Side-chain variants of a minibinder against the regulatory protein Spx

The starting design is a 94-residue minibinder that rests its second and fourth helices, and the loop after each, against the regulatory protein Spx from Bacillota. Every structure and outcome described here is computed, and none comes from a binding measurement.

Target sequence: MELIGYKKCSTCKNIEKLLDQKGLDYHYREIDKETPSVAELKDLHKRSGLDIQKFFNSSGMVYRELNLKDKLKDMDLEEKYKLLASNGMLIKRPILVSKDQVLVGPQVKKFLLGE

Starting design: GLEAELLAALYDLFNAAGLDAASIAPALEEFAERDFSPETYRRYLRHIREMRRFMRRAGGMSKKELEDILFDLIDAENDEEFERAYRRFMRRVQ

Modelled complex:
């Protein structure tokens, strides 16, 4: 499994603790240092089954500075992938990637707790 | 539940500040859905409701100052950052 997260994010730190407590092996990946490419984002998005909006860190400063609340509705999906790949701080975290599934944000904790 | 209460409190806070909460709903939803512990949800909820109660005293702040504080609140990655934004607001209104 791969956990994609951010070092300052308390939610991400709590997921690391849950994975450790359950004895699950995972590779940790920093969203801002090893940002997913456009191709990776397409794969993650398709495998997640989520609306692309769920991949945006919508409460974050980068999202606000780029005025994405007004601009995303006018962007096609390819443009959204390129935007997410351009700045890892724009990407929702945590993301848990396994062989069988891709879980984003609150889905991760719910899965690990059996909800 | 607590997530829904937090989201409702955020809507009320941002609308009271003159920000159109509906126009930024994805941002407010993203913050509220971060799946905090129940204790964290209750603490944040208490702070946001307190900020809402003191909003009438925020007239000494420019709209930009108030917006910056409120958006820093939901940009927070951890408790320290959230509490810092909360304290910035309260120092201006107490």
């Amino acid at each position: 499994m791969e956990l994609i997260g951010y070092k300052k994010c308390s939610t991400c730190k709590n997921i690391e603790k849950l994975l450790d407590q359950k004895g699950l092996d995972y590779h940790y990946r920093e969203i801002d240092k090893e940002t997913p490419s456009v191709a990776e984002l397409k794969d993650l998005h398709k495998r997640s089954g989520l609306d692309i909006q769920k991949f945006f860190n919508s409460s974050g400063m980068v999202y606000r500075e780029l005025n994405l609340k007004d601009k995303l509705k006018d962007m096609d999906l390819e443009e959204k992938y390129k935007l997410l790949a351009s700045n890892g701080m724009l990407i929702k975290r945590p993301i848990l990637v396994s062989k069988d599934q891709v879980l984003v944000g609150p889905q991760v904790k719910k899965f690990l707790l059996g909800e | 539940g607590l997530e829904a209460e937090l989201l409702a409190a955020l809507y009320d806070l941002f609308n009271a500040a003159g920000l159109d909460a509906a126009s930024i709903a994805p941002a407010l939803e993203e913050f509220a859905e971060r799946d905090f512990s129940p204790e964290t949800y209750r603490r944040y909820l208490r702070h946001i409701r307190e900020m809402r109660r003191f909003m009438r005293r925020a007239g000494g702040m420019s709209k930009k100052e108030l917006e910056d504080i409120l958006f820093d609140l939901i940009d927070a990655e951890n408790d320290e950052e959230f509490e810092r934004a909360y304290r910035r607001f309260m120092r201006r209104v107490q």

On binder helix 2, Glu30 lies against target Ser58 and Ser59 and joins Glu33 in pairing with target Lys92. Helix 4 covers target Gly60, Met61 and Arg64, while binder Glu77 reaches target Ser10 and Arg93 from the following loop. Each variant is made from, and compared with, the best binder so far, called the parent.

The first variant is Ala27Asn + Asp68Val. In the parent, Ala27 rests on target Ser58 and Asp68 forms a salt bridge with target Arg64. Predicted binding is reduced, and the variant cannot be placed reliably on the target. Loss of the charge pair or crowding at position 27 could be responsible.

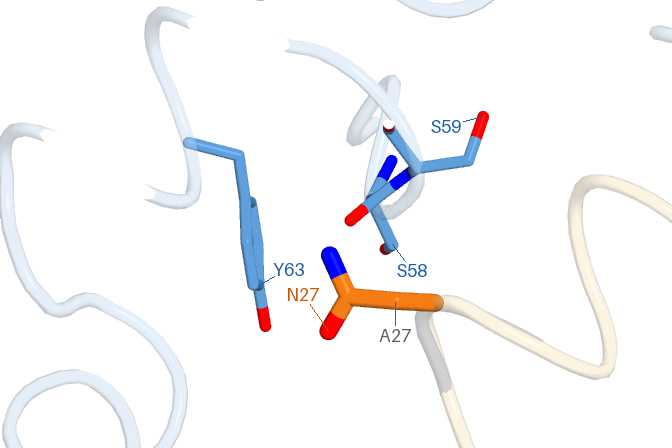
Ala27Asn overlaid on the parent's pose, with the old side chain gray, the new one orange and target Ser58, Ser59 and Tyr63 blue. Only one of the repeated predictions is pictured each time, with dashes for its possible hydrogen bonds; some don't hold up in repeat predictions, and the text doesn't count them.

Asp75Ala shortens a helix 4 residue that lies against target Gly60 and Met61 and hydrogen bonds to the latter's backbone. The modelled interface improves greatly, and this variant becomes the parent. Alanine touches the same residues without the hydrogen bond. A methyl group probably suits this close approach better than a carboxylate, which is costly to strip of water.

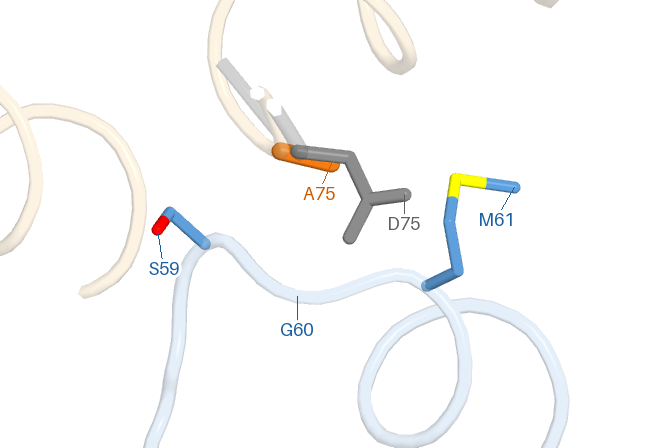
Asp75Ala beside target Ser59, Gly60 and Met61.

Ile24Trp + Glu30Gln + Asn78Asp alters the contact of Ile24 with target Lys69, the salt bridge of Glu30 with target Lys92, and the hydrogen bond of Asn78 to the backbone of target Lys8. Predicted binding is improved, and all three mutations are carried forward. Trp24 spans target Arg64 and Lys69, Gln30 hydrogen bonds to the target backbone at Phe56, Ser58 and Ser59, and Asp78 makes only glancing contact. The broader ring or the amide, which can both donate and accept hydrogen bonds, may supply the gain.

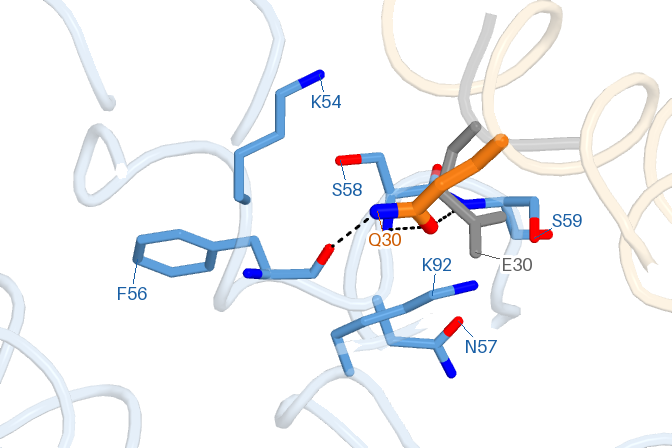
Glu30Gln with target Phe56 to Ser59 and Lys92.

In Glu33Gln + Arg34Lys + Asp35Pro, the old residues respectively touch target Pro106, hydrogen bond to target Ser59 and pair with target Lys109. The variant is predicted to bind far worse. No dependable arrangement emerges, perhaps because acids are removed near target lysines or because proline constrains the loop.

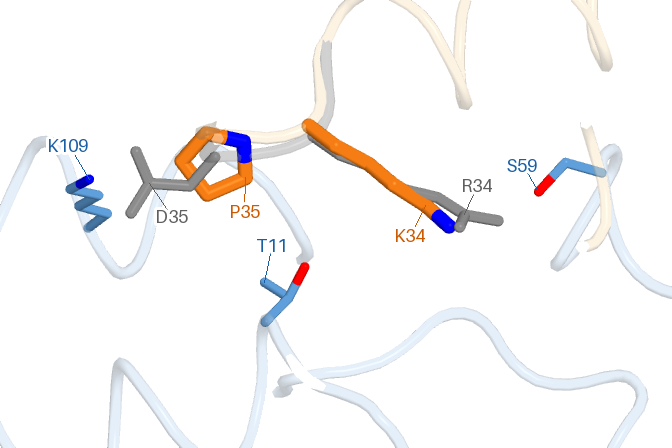
Arg34Lys and Asp35Pro near target Thr11, Ser59 and Lys109.

Gln30Val + Phe31Tyr + Phe71Trp replaces the amide bonded to the target backbone, a ring that grazes target Ser59 and a ring resting on target Arg64. The modelled interface deteriorates sharply. Val30 touches target Ser58 and Ser59 without hydrogen bonding, Tyr31 stays marginal, and Trp71 extends to target Ser59. Both the lost polar bonds and the extra bulk are plausible causes.

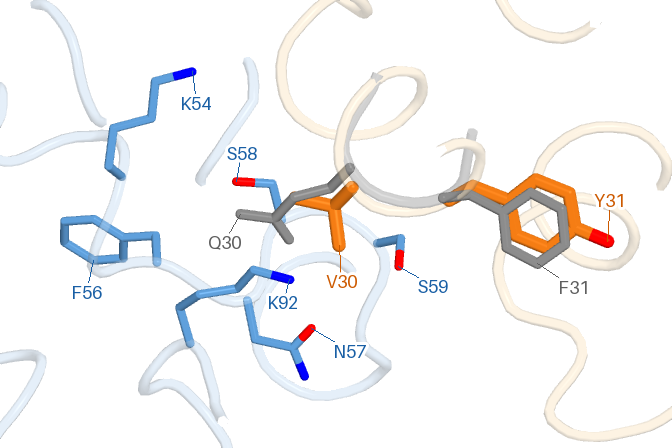
Gln30Val and Phe31Tyr with target Phe56 to Ser59 and Lys92.

Phe71Tyr adds a hydroxyl to the ring lying on target Arg64. Predicted binding is greatly reduced. The tyrosine nevertheless hydrogen bonds to the target backbone at Ser58 and Gly60 and packs more widely, so the contacts do not explain the result. One possibility is that burying the hydroxyl costs more than these bonds return.

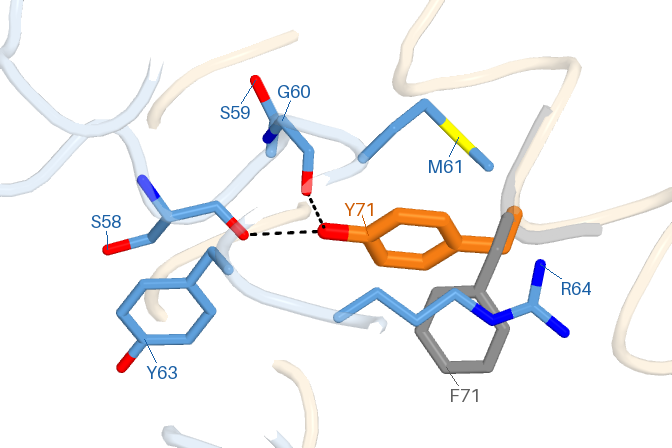
Phe71Tyr against target Ser58 to Met61 and Arg64.

Ala75Phe puts a ring where the methyl group meets target Gly60 and Met61. This variant is predicted to bind much worse. Phe75 lies on target Ser59, Gly60 and Arg64, while binder Trp24 and Glu67 both lose hold of that arginine. The site seems too tight to accept a large group without disturbing its neighbours.

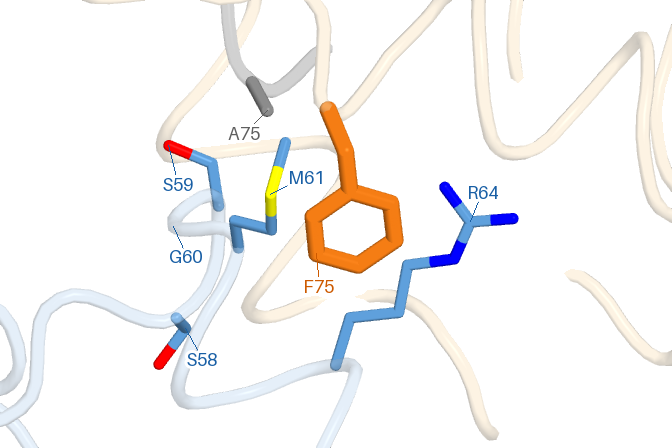
Ala75Phe with target Ser58 to Met61 and Arg64.

Glu33Phe + Ala75Glu changes the residues facing target Pro106 and target Gly60 and Met61, respectively. A large reduction in predicted binding follows. Phe33 hardly reaches the proline, and although Glu75 pairs with target Arg64, binder Glu67 and Asp68 cease to. The new salt bridge may simply compete with existing ones.

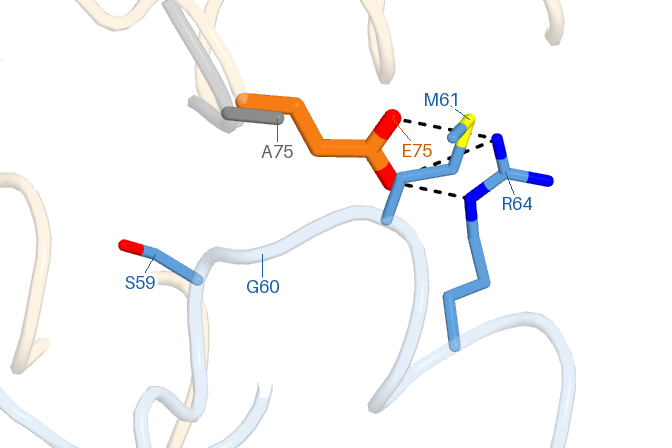
Ala75Glu beside target Gly60, Met61 and Arg64.

Ser23Ile + Gln30Asp + Glu67Val acts on a contact with target Lys69, the amide's bonds to the target backbone and a salt bridge with target Arg64. The modelled interface deteriorates. Ile23 keeps the lysine contact, and Asp30 pairs with target Lys92 but gives up the bond to target Phe56. Val67 only skims the arginine and Trp24 leaves it, which may account for part of the decline.

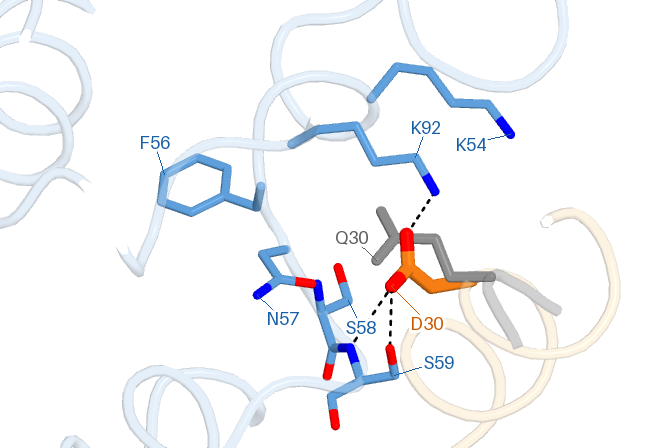
Gln30Asp with target Phe56 to Ser59 and Lys92.

In Arg34Pro + Phe71Leu + Glu77Ile, the first two old residues meet target Ser59 and Arg64, while Glu77 lies on target Tyr6 and Lys8 and pairs with target Arg93. Predicted binding is strongly reduced. Pro34 loses the serine hydrogen bond, and Leu71 still touches target Arg64. Ile77 keeps its main-chain bonding to target Ser10 but cannot form the salt bridge, so lost polar contacts are a likely contributor.

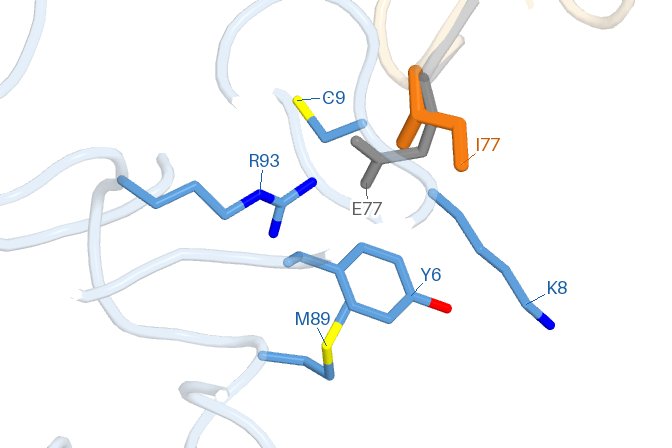
Glu77Ile among target Tyr6, Lys8 and Arg93.

Glu33Phe + Ala75His + Glu77Ser changes side chains that meet the target at Pro106, at Gly60 and Met61, and around Arg93. The variant is predicted to bind far worse and has no well-defined position on the target. Bulk at position 75 and removal of the acids could each contribute.

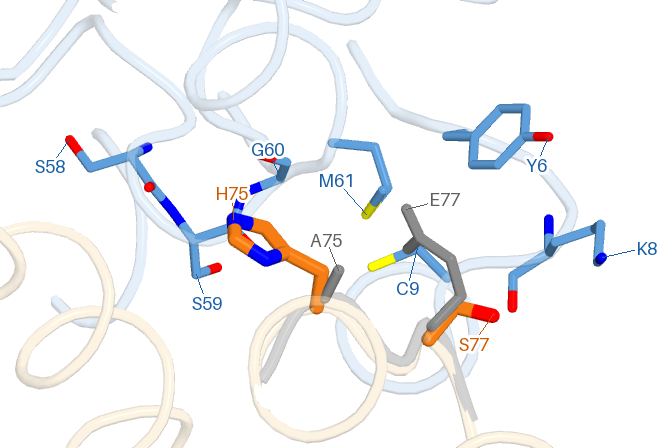
Ala75His and Glu77Ser overlaid on the parent's pose, near target Tyr6, Lys8, Gly60 and Met61.

Trp24Lys + Glu33Ala replaces the ring across target Arg64 and Lys69 and the acid beside target Pro106. The modelled interface deteriorates severely, leaving the binder's placement uncertain. Both mutations make the binder more positive, which probably suits this basic surface poorly.

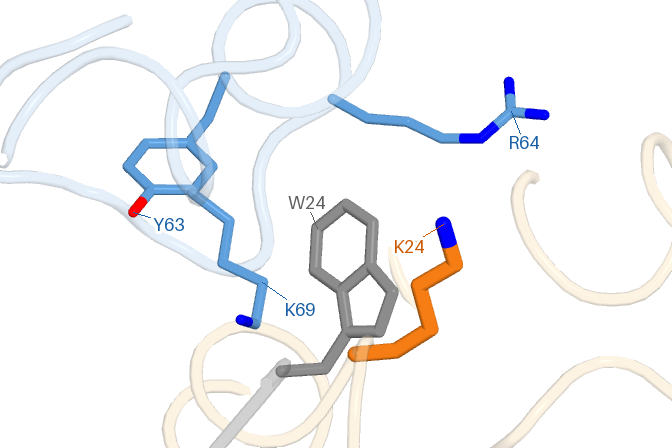
Trp24Lys near target Tyr63, Arg64 and Lys69.

Gln30Asn + Asp78Asn shortens the amide bonded to the target backbone and restores the starting residue where Asp78 brushes target Lys8 and Ser10. The variant is predicted to bind better and becomes the parent. Asn30 hydrogen bonds to target Asn57, Ser59 and Lys92, and Asn78 regains the backbone of target Lys8. Nearby, binder Glu33 pairs with target Lys92, and binder Arg34 moves from target Ser59 to Thr11. A better-matched polar network is the likely reason, though neither mutation is isolated.

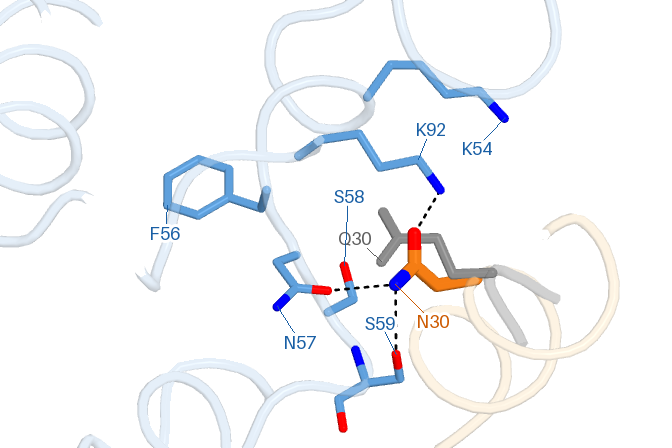
Gln30Asn with target Asn57, Ser59 and Lys92.

Glu77Trp replaces the acid that pairs with target Arg93 and bonds through its main chain to target Ser10. Predicted binding is greatly reduced. The indole lies against target Tyr6, Cys9, Met89 and Arg93, but the salt bridge and main-chain bonds are gone. Packing apparently cannot substitute for them.

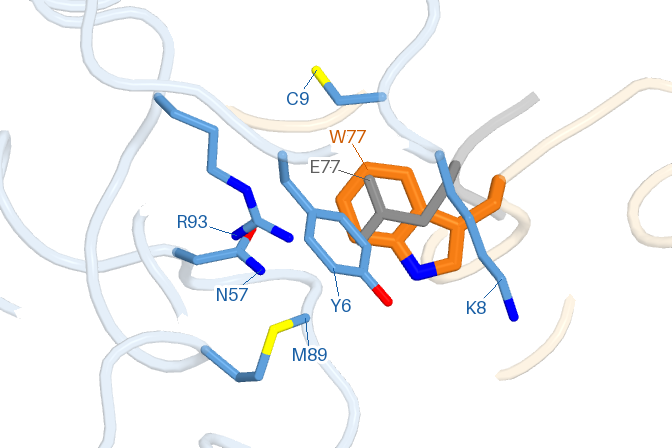
Glu77Trp among target Tyr6, Cys9, Met89 and Arg93.

In Trp24Thr + Asn30Asp + Arg34Lys, the old residues engage target Lys69, the target loop around Ser59, and target Thr11. The variant is predicted to bind worse. Asp30 bonds to target Ser59 and pairs with target Lys92, but Thr24 makes no lasting contact and Lys34 only a faint one. These losses may outweigh the added charge pair.

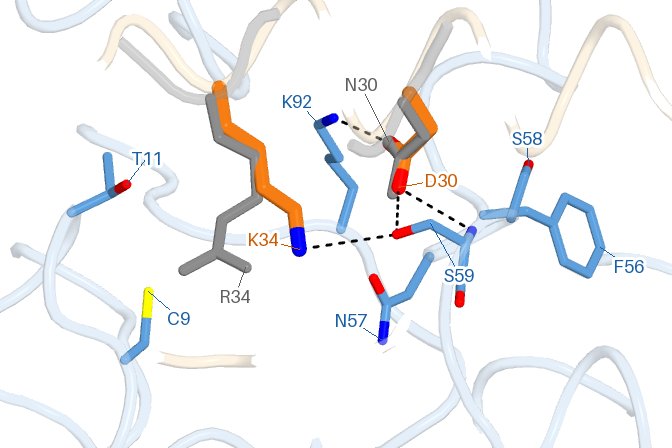
Asn30Asp and Arg34Lys with target Thr11, Ser59 and Lys92.

Glu33Gln + Arg34Tyr + Phe71Glu alters a salt bridge with target Lys92, hydrogen bonding to target Thr11 and the ring on target Arg64. The modelled interface deteriorates markedly. With no trustworthy structure for the complex, the loss cannot be traced to any one contact.

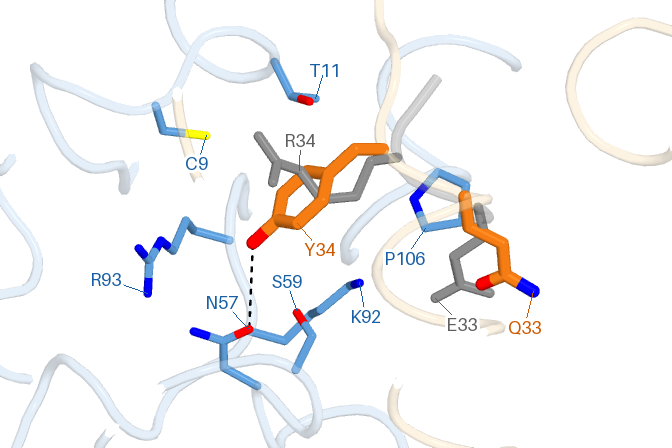
Glu33Gln and Arg34Tyr near target Thr11, Lys92 and Pro106.

Glu33Gly + Glu77Tyr replaces the partners of target Lys92 and Arg93. Predicted binding is much reduced, and no clear binding mode is found. Removing both acids probably weakens charge complementarity, and glycine may also loosen the end of helix 2.

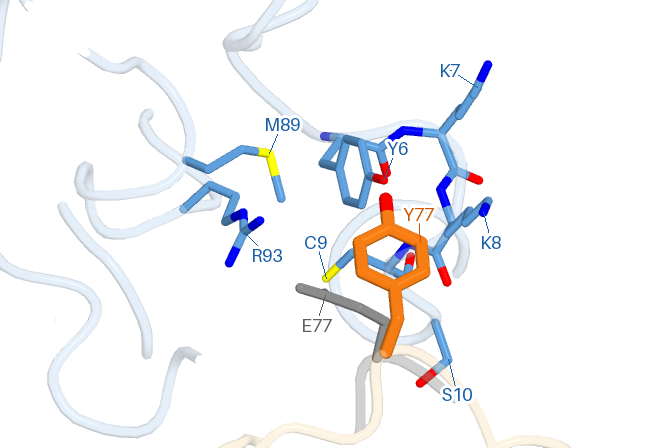
Glu77Tyr overlaid on the parent's pose, near target Tyr6, Ser10 and Arg93.

Asp72Glu lengthens a helix 4 acid that only grazes target Met61. Predicted binding is essentially unchanged, and the parent is retained. Glu72 has no persistent contact with the target, consistent with a peripheral position.

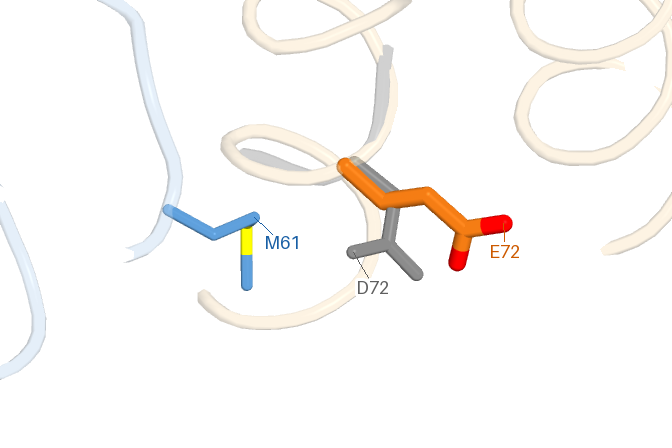
Asp72Glu near target Met61.

The best design overall differs from the start by Ile24Trp + Glu30Asn + Asp75Ala. It is predicted to bind far better than the start, and its interface is modelled with confidence.

Final design: GLEAELLAALYDLFNAAGLDAASWAPALENFAERDFSPETYRRYLRHIREMRRFMRRAGGMSKKELEDILFDLIAAENDEEFERAYRRFMRRVQ

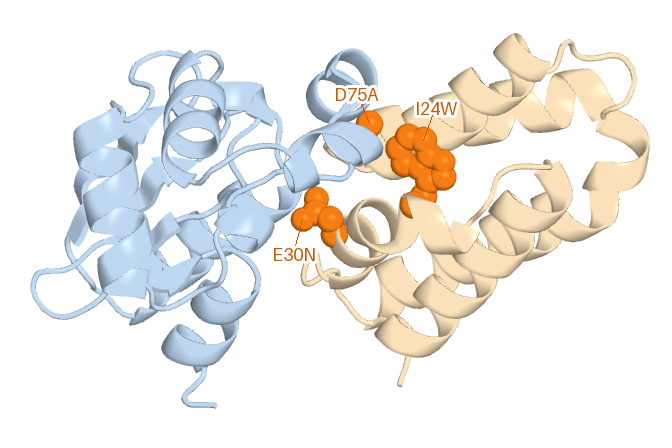
The whole final complex, with the target pale blue, the binder pale orange and side chains that differ from the start shown as orange spheres.

The predictions favor a binder that fits closely over the target loop from Asn57 to Gly60 and offers acids to the surrounding basic residues. At the loop, they favor a small alanine at binder position 75, the only gain traced to a single mutation, and a neutral amide at position 30. Target Arg64 is best met by binder Phe71, flanked by Glu67 and Asp68. Binder Glu77 anchors the interface at target Ser10 and Arg93, and binder Glu33 pairs with target Lys92. Trp24, Arg34 and Asn78 complete the binder's favored surface, although these, like positions 30, 33, 67 and 68, are varied only in combination. The predictions disfavor bulk or charge at 75, a hydroxyl on the ring at 71, and trading the salt-bridging acids for hydrophobic groups, even where the replacement touches more of the target.